Target, a DUF1330 domain-containing protein from Pseudomonadota: MSQHKPAYLVASIELPQGHASLADYAQAAMPIFKAHGAEVLVAGTSDQSVEVLEGNWLGSDAKLSLVKFPSMQHLKTCLNSDEYLTIKHLRTDIVDSNFSVAID

Starting design, a 79-residue minibinder: SKTEEEELREAVREFKRRAQISIDRYKKKVFPEEAKKGRGIELTEEALNTPDFFAFADEFREIVRDYLEKVEEIKAKFS

Here is the predicted structure of the unmutated complex.
Amino acid sequence: MSQHKPAYLVASIELPQGHASLADYAQAAMPIFKAHGAEVLVAGTSDQSVEVLEGNWLGSDAKLSLVKFPSMQHLKTCLNSDEYLTIKHLRTDIVDSNFSVAID
Amino acid sequence: SKTEEEELREAVREFKRRAQISIDRYKKKVFPEEAKKGRGIELTEEALNTPDFFAFADEFREIVRDYLEKVEEIKAKFS
Repeated sequence: MSQHKPAYLVASIELPQGHASLADYAQAAMPIFKAHGAEVLVAGTSDQSVEVLEGNWLGSDAKLSLVKFPSMQHLKTCLNSDEYLTIKHLRTDIVDSNFSVAID
Repeated sequence: SKTEEEELREAVREFKRRAQISIDRYKKKVFPEEAKKGRGIELTEEALNTPDFFAFADEFREIVRDYLEKVEEIKAKFS
């Protein structure tokens, strides 16, 4: 079925100097992403392994992350879900300078 | 003699290096004013249906594929 074609959420984020980290967002978003079948392939912190970063997968500098979803539909459903939209402000209140894109 | 974790970290660094170059090139070409000011970019449906985005997406898929293949190679080496 077409569901075997994964989709990738790519985020490139630059935190404003002197602001709090994205830790609250990362902690809130992780269970939501995982409930929609997501797997963090590359964490936002430099080169730490994903299993070490569970719960803090964006890290303090939140540079570049890669998240795999089972399909584009899973990805879009997750990002448009009421649970995600409720916590999205935890990121958008902190950063205005980012690049996030979905690619299948 | 590198460990599996060391090889995986190197693969992640190479992915991030290639990915950031690709992202920055696309941002500079398509959103030059936003890129200069470091402002956030929201990709409209119109932007997603352009040759520039198609080229970026093709390049990015190759970067991801190369990374995933490298990870599988590393895992097989240390299995």

The site is a largely hydrophobic face of the target's strands, including Y8, V10, V42, L64, L66, F99, V101 and I103, bordered by polar loops. The binder covers it with helices 1 and 3 and an intervening loop. All structures and binding effects here are computed, and none has been tested experimentally.

## Mutant 1: F15→M

With F15→M in helix 1, predicted binding drops. The binder's phenylalanine spans target V42 and L66, while methionine keeps only V42. Other contacts shift too, but the broad ring probably covers this hydrophobic patch better than a flexible chain. F15 stays.

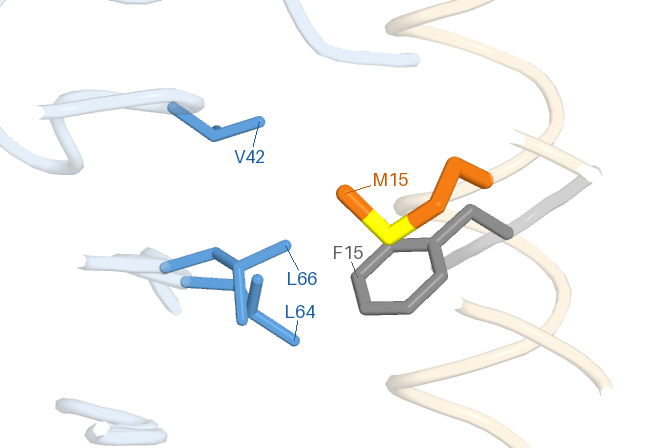
F15→M, with the old side chain in gray, the new one in orange, and target V42, L64 and L66 in blue. These views use one predicted model apiece and draw its polar contacts as dashes; a bond that most other predictions lack is treated as absent in the text.

## Mutant 2: I23→W

Taken on its own, I23→W appears to strongly disfavor binding in the model. Isoleucine in helix 1 sits against target S12 and F99. The mutant cannot be placed reliably on the target, so crowding by the much larger indole is only a plausible explanation. I23 is kept.

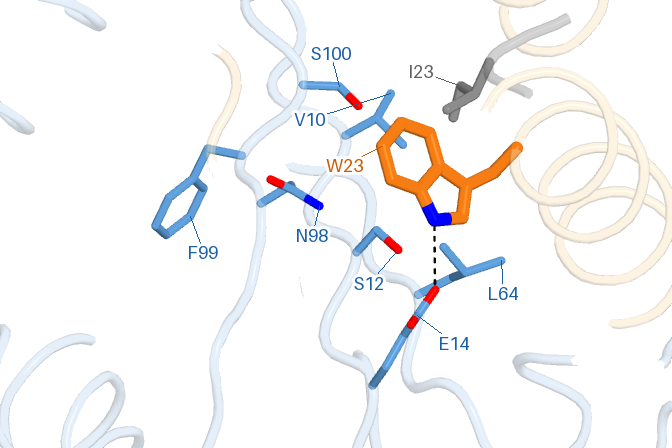
I23→W near target S12, L64 and F99.

## Mutant 3: K27→Y

The swap is K27→Y, and the binder's predicted hold is looser. Lysine in helix 1 lies against target F99, presumably through its hydrocarbon stem. Tyrosine gives no dependable model of the complex, leaving no new contacts to explain the loss. K27 remains.

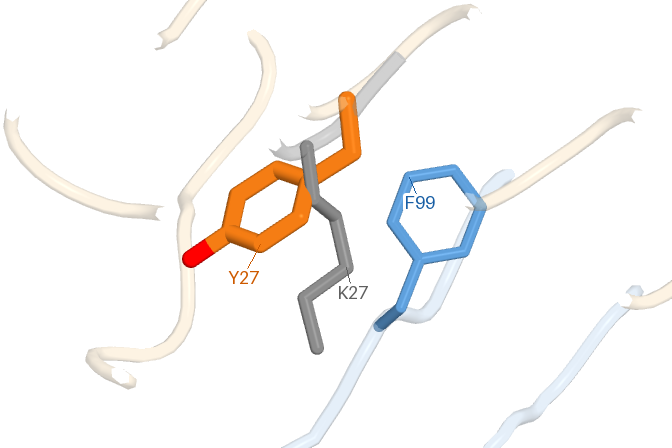
K27→Y beside target F99.

## Mutant 4: K16→A

Modeled binding under K16→A is impaired. From helix 1, lysine contacts target V42 and L64 and hydrogen-bonds to the backbone of A43, T45 and S46. Alanine only grazes L64, which suggests that reach and hydrogen bonding matter here. The swap is dropped.

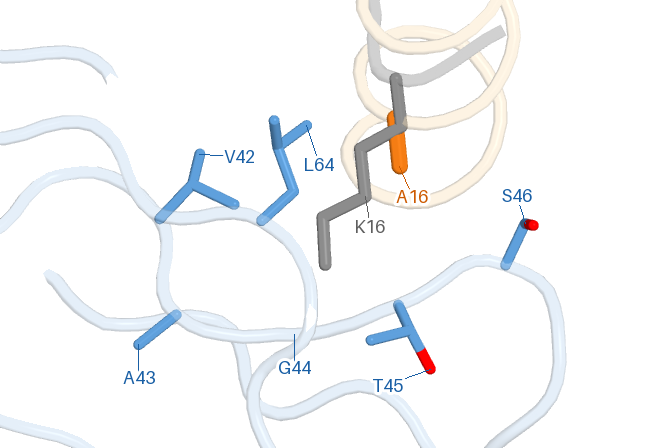
K16→A with target V42 through S46 and L64.

## Mutant 5: L68→E

L68→E is predicted to give a far tighter binder than the best design so far. Leucine in helix 3 contacts only target Y8. Glutamate keeps that contact, hydrogen-bonds to Y8, reaches L41 and forms a salt bridge with the target's K68. Satisfying these polar partners likely explains the gain, and E68 is carried forward.

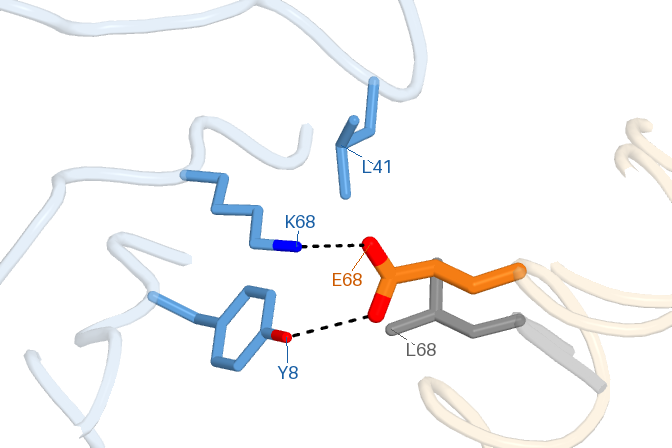
L68→E with target Y8, L41 and K68.

## Mutant 6: G40→P

G40→P leaves computed binding level with the best design so far, which now carries E68. Glycine in the binder's loop brushes target S97 and N98, whereas proline rests against D96 and S97. The closer contact brings no evident benefit, so G40 stays.

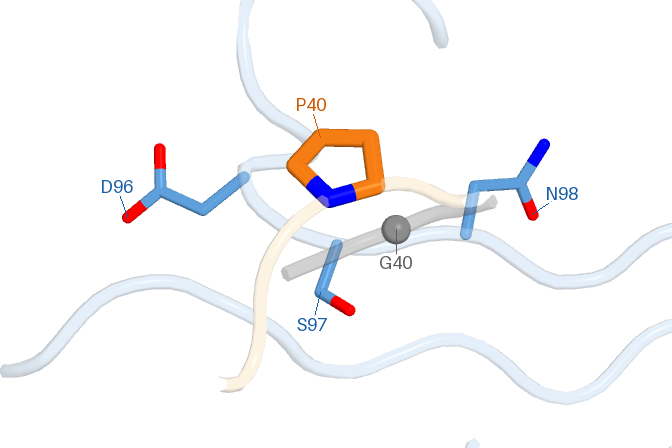
G40→P beside target D96, S97 and N98.

## Mutant 7: K16→V

With K16→V, predicted binding falls sharply. Valine retains contact with target L64 but loses V42 and the hydrogen bonds to the backbone of A43 and S46. As with alanine, a short nonpolar side chain seems unable to replace a long hydrogen-bond donor. K16 is retained.

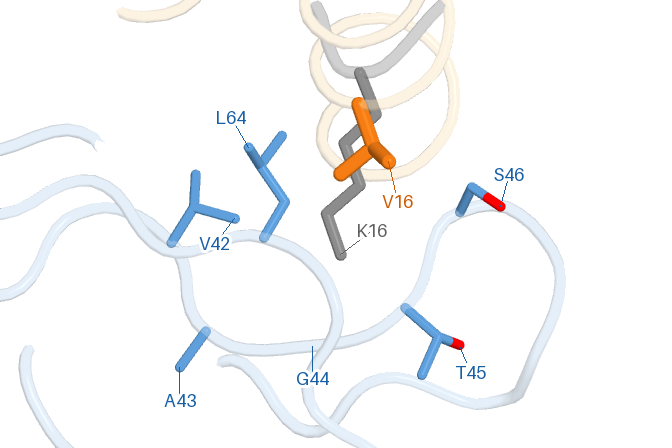
K16→V with target V42 through S46 and L64.

## Mutant 8: F60→L

By itself, F60→L appears to favor binding in the model. Phenylalanine in helix 3 lies against target V10 and I103, while leucine only skims V101 and I103. Binder Y67 gains target L66, although binder I23 and R61 lose close contact with target S12 and D104, respectively. The contacts do not readily explain the gain; removing the ring may let the helix settle better. L60 joins E68 in the best design so far.

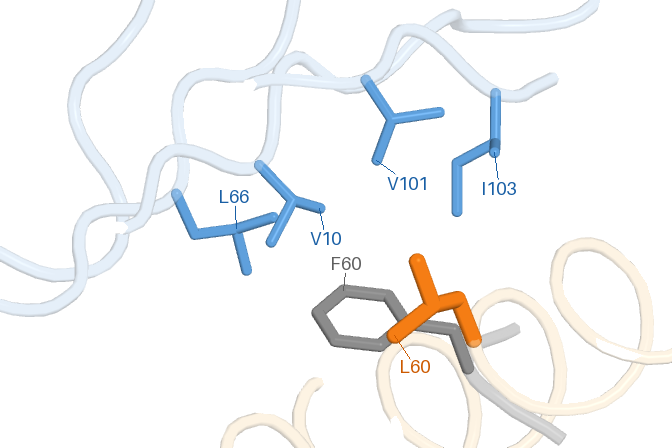
F60→L among target V10, L66, V101 and I103.

## Mutant 9: F56→I

The swap is F56→I, and the predicted hold is neither tighter nor looser. Phenylalanine in helix 3 meets target F99 and V101, and isoleucine keeps only F99. That target ring also gains binder L60 and loses binder K27, so the shifts may balance. F56 stays.

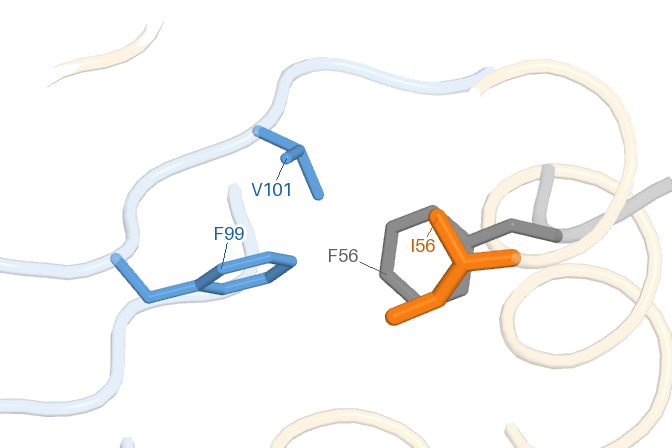
F56→I with target F99 and V101.

## Mutant 10: G38→K

Computed binding under G38→K is preserved. The loop glycine hydrogen-bonds through its backbone to target S97, whereas lysine finds no lasting partner on the target. That bond appears dispensable, but the swap is not adopted.

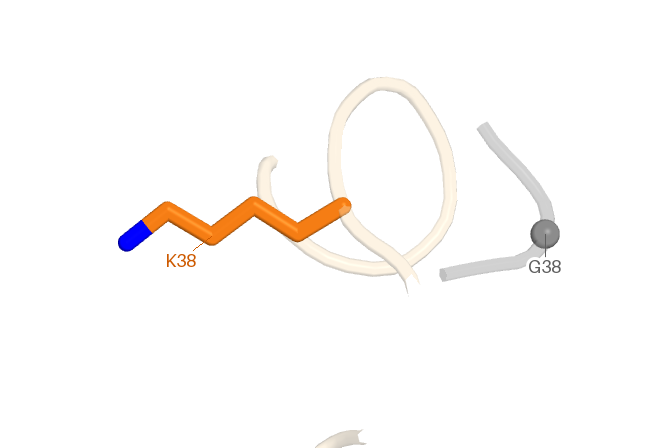
G38→K, with the old binder laid onto the new pose and no target residue close enough to draw.

## Mutant 11: V12→T

V12→T is expected to bind about as tightly as the best design so far. Valine in helix 1 touches target Q48, and threonine touches V42 instead. Their similar branched shapes may explain the tolerance. V12 remains.

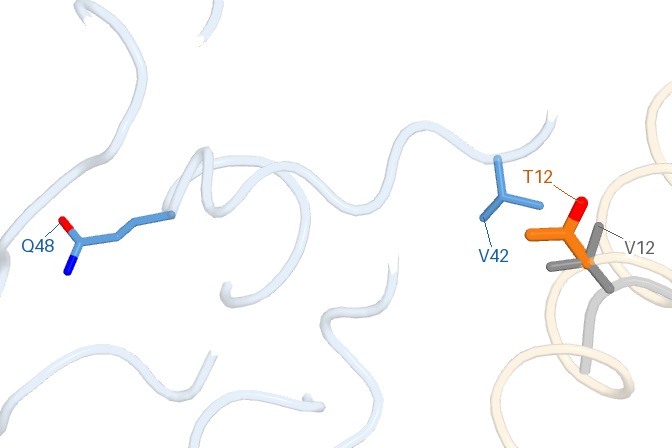
V12→T near target V42 and Q48.

## Mutant 12: R61→Y

R61→Y in helix 3 brings predicted binding down. Arginine contacts target I103 and holds D104 through both a salt bridge and a hydrogen bond to its backbone. Tyrosine touches target Y8, I103 and D104 but makes neither polar link. Added contacts from binder R13 and L60 apparently cannot compensate, so R61 stays.

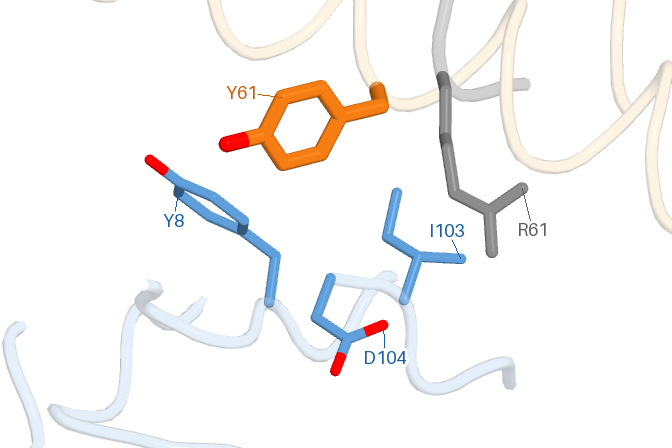
R61→Y with target Y8, I103 and D104.

## Mutant 13: Y67→F

With Y67→F in helix 3, modeled binding holds steady. Both rings cover target V42 and L66, but phenylalanine loses the hydrogen bond to the backbone of L41. Either the hydroxyl adds little or new contacts from binder V12 and I23 offset its loss. Y67 is kept.

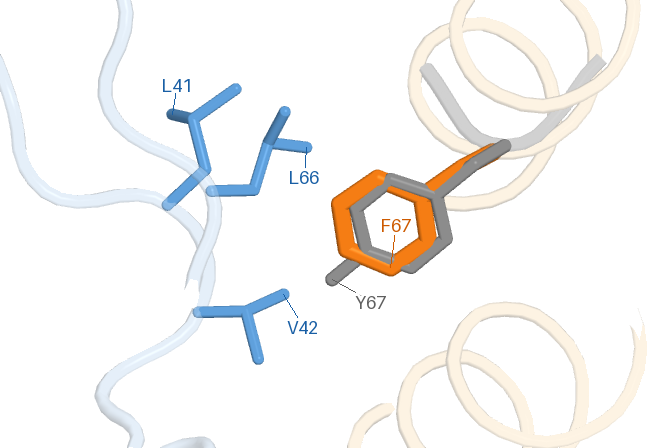
Y67→F beside target L41, V42 and L66.

## Mutant 14: I41→M

On its own, I41→M appears neutral for predicted binding. Both side chains reach from the binder's loop to target F99, though the mutant loses a backbone-to-backbone hydrogen bond with target N98. Keeping the hydrophobic contact may be enough. I41 stays.

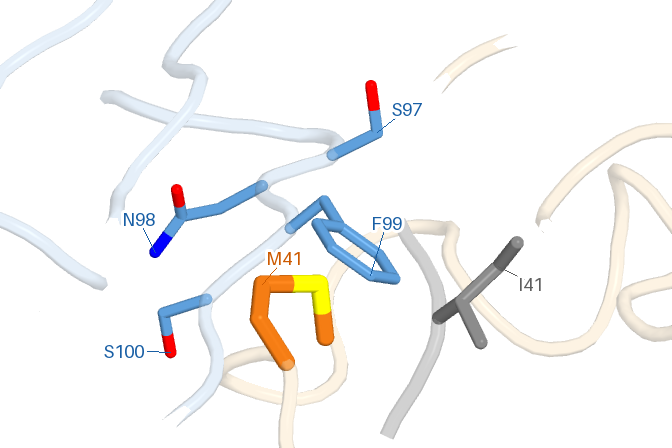
I41→M near target S97 through S100, with the old binder laid onto the new pose.

## Mutant 15: E68→W

The swap is E68→W, and the computed hold is far looser. Tryptophan keeps contact with target L41 but gives up Y8, including the hydrogen bond, and the salt bridge to target K68. Together with the leucine result, this suggests that hydrophobic bulk cannot replace the carboxylate. E68 is retained.

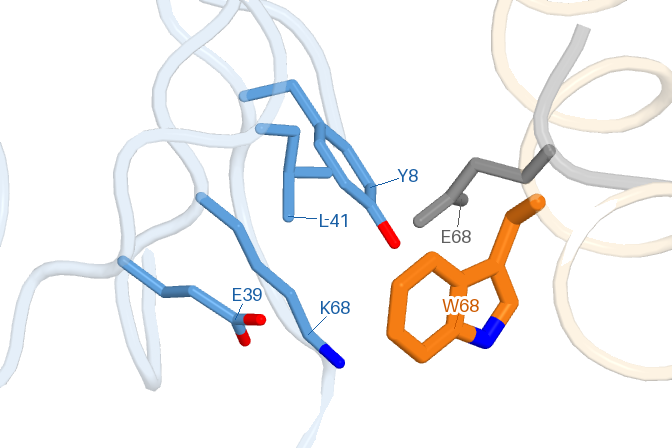
E68→W with target Y8, E39, L41 and K68.

## Mutant 16: A19→S

Predicted binding under A19→S is maintained. Either small side chain in helix 1 fits against target L64. Binder K16 loses its hydrogen bond to the backbone of target T45 at no apparent cost. A19 remains.

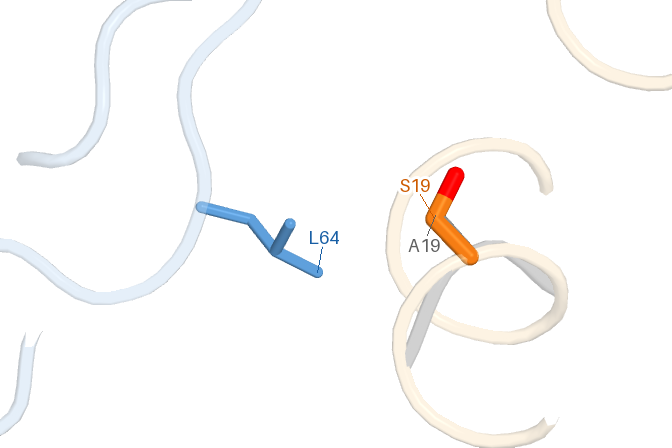
A19→S beside target L64.

## Mutant 17: K16→Q

K16→Q is modeled to bind about as tightly as the best design so far. Lysine contacts target V42, Q48 and L64 and bonds to the backbone of A43 and T45. Glutamine keeps V42 and hydrogen-bonds to the backbone of L64 instead. Given the alanine and valine results, reaching the target's backbone with a donor seems more important than charge. K16 stays.

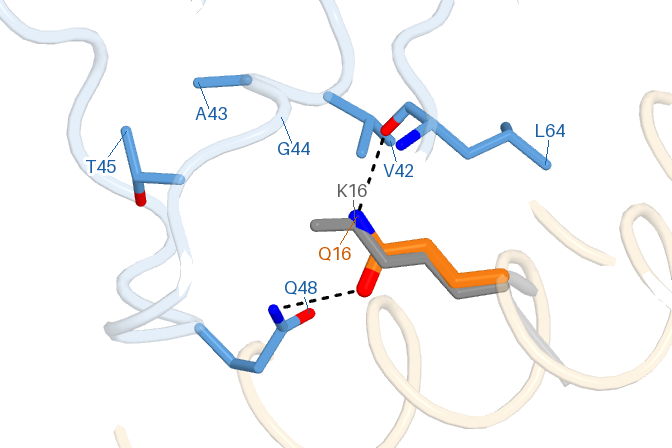
K16→Q with target V42 through T45, Q48 and L64.

## Mutant 18: L60→Y

L60→Y sends predicted binding far below the best design so far. Where leucine lightly touches target V101 and I103, tyrosine presses against V10 and I103. Binder Y67 loses target L66, and binder K16 loses its bond to target T45. Phenylalanine here also lacks that Y67 contact, suggesting that an aromatic ring disturbs how helix 3 sits. L60 is kept.

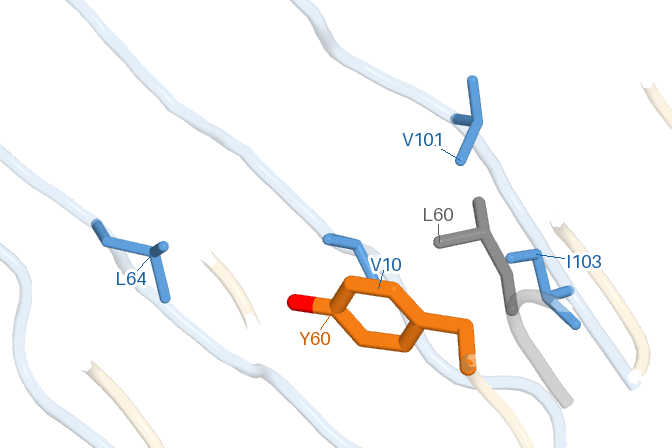
L60→Y among target V10, L64, V101 and I103.

## The best design and what the target wants

The best design overall carries L68→E and F60→L and is predicted to bind far better than the start: SKTEEEELREAVREFKRRAQISIDRYKKKVFPEEAKKGRGIELTEEALNTPDFFAFADELREIVRDYEEKVEEIKAKFS

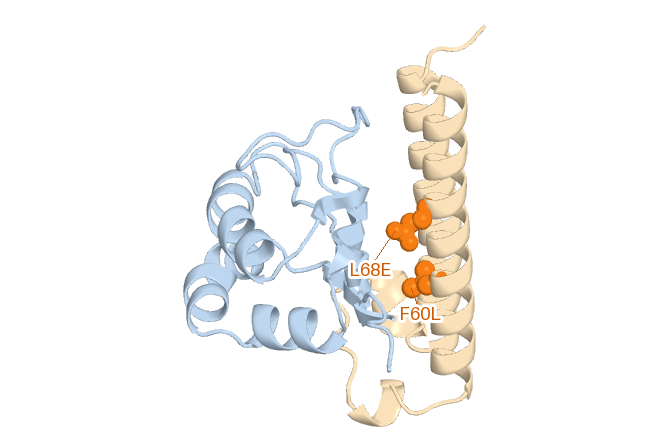
The final complex, with the target in pale blue, the binder in pale orange, and binder L60 and E68 as orange spheres.

The predictions favor a hydrophobic interface secured by polar side chains. Binder position 68 wants glutamate for target Y8 and K68, and position 61 wants arginine for target D104. Position 16 needs a long donor, lysine or glutamine, that reaches the target's backbone.

Over the strands, the models favor binder F15 and either tyrosine or phenylalanine at 67 against target V42 and L66, with leucine at 60. Binder I23 and K27 are best kept against target F99, which binder Y26, I41, L43 and F56 also surround. The swaps tried at binder positions 12, 19, 38, 40, 41 and 56 are tolerated without gain.

The predictions argue against methionine at binder position 15, short nonpolar side chains at 16, and the aromatic rings tried at 23, 27, 60, 61 and 68. On this target, a side chain that fits its space and meets its polar partners is expected to do more than one that simply adds bulk.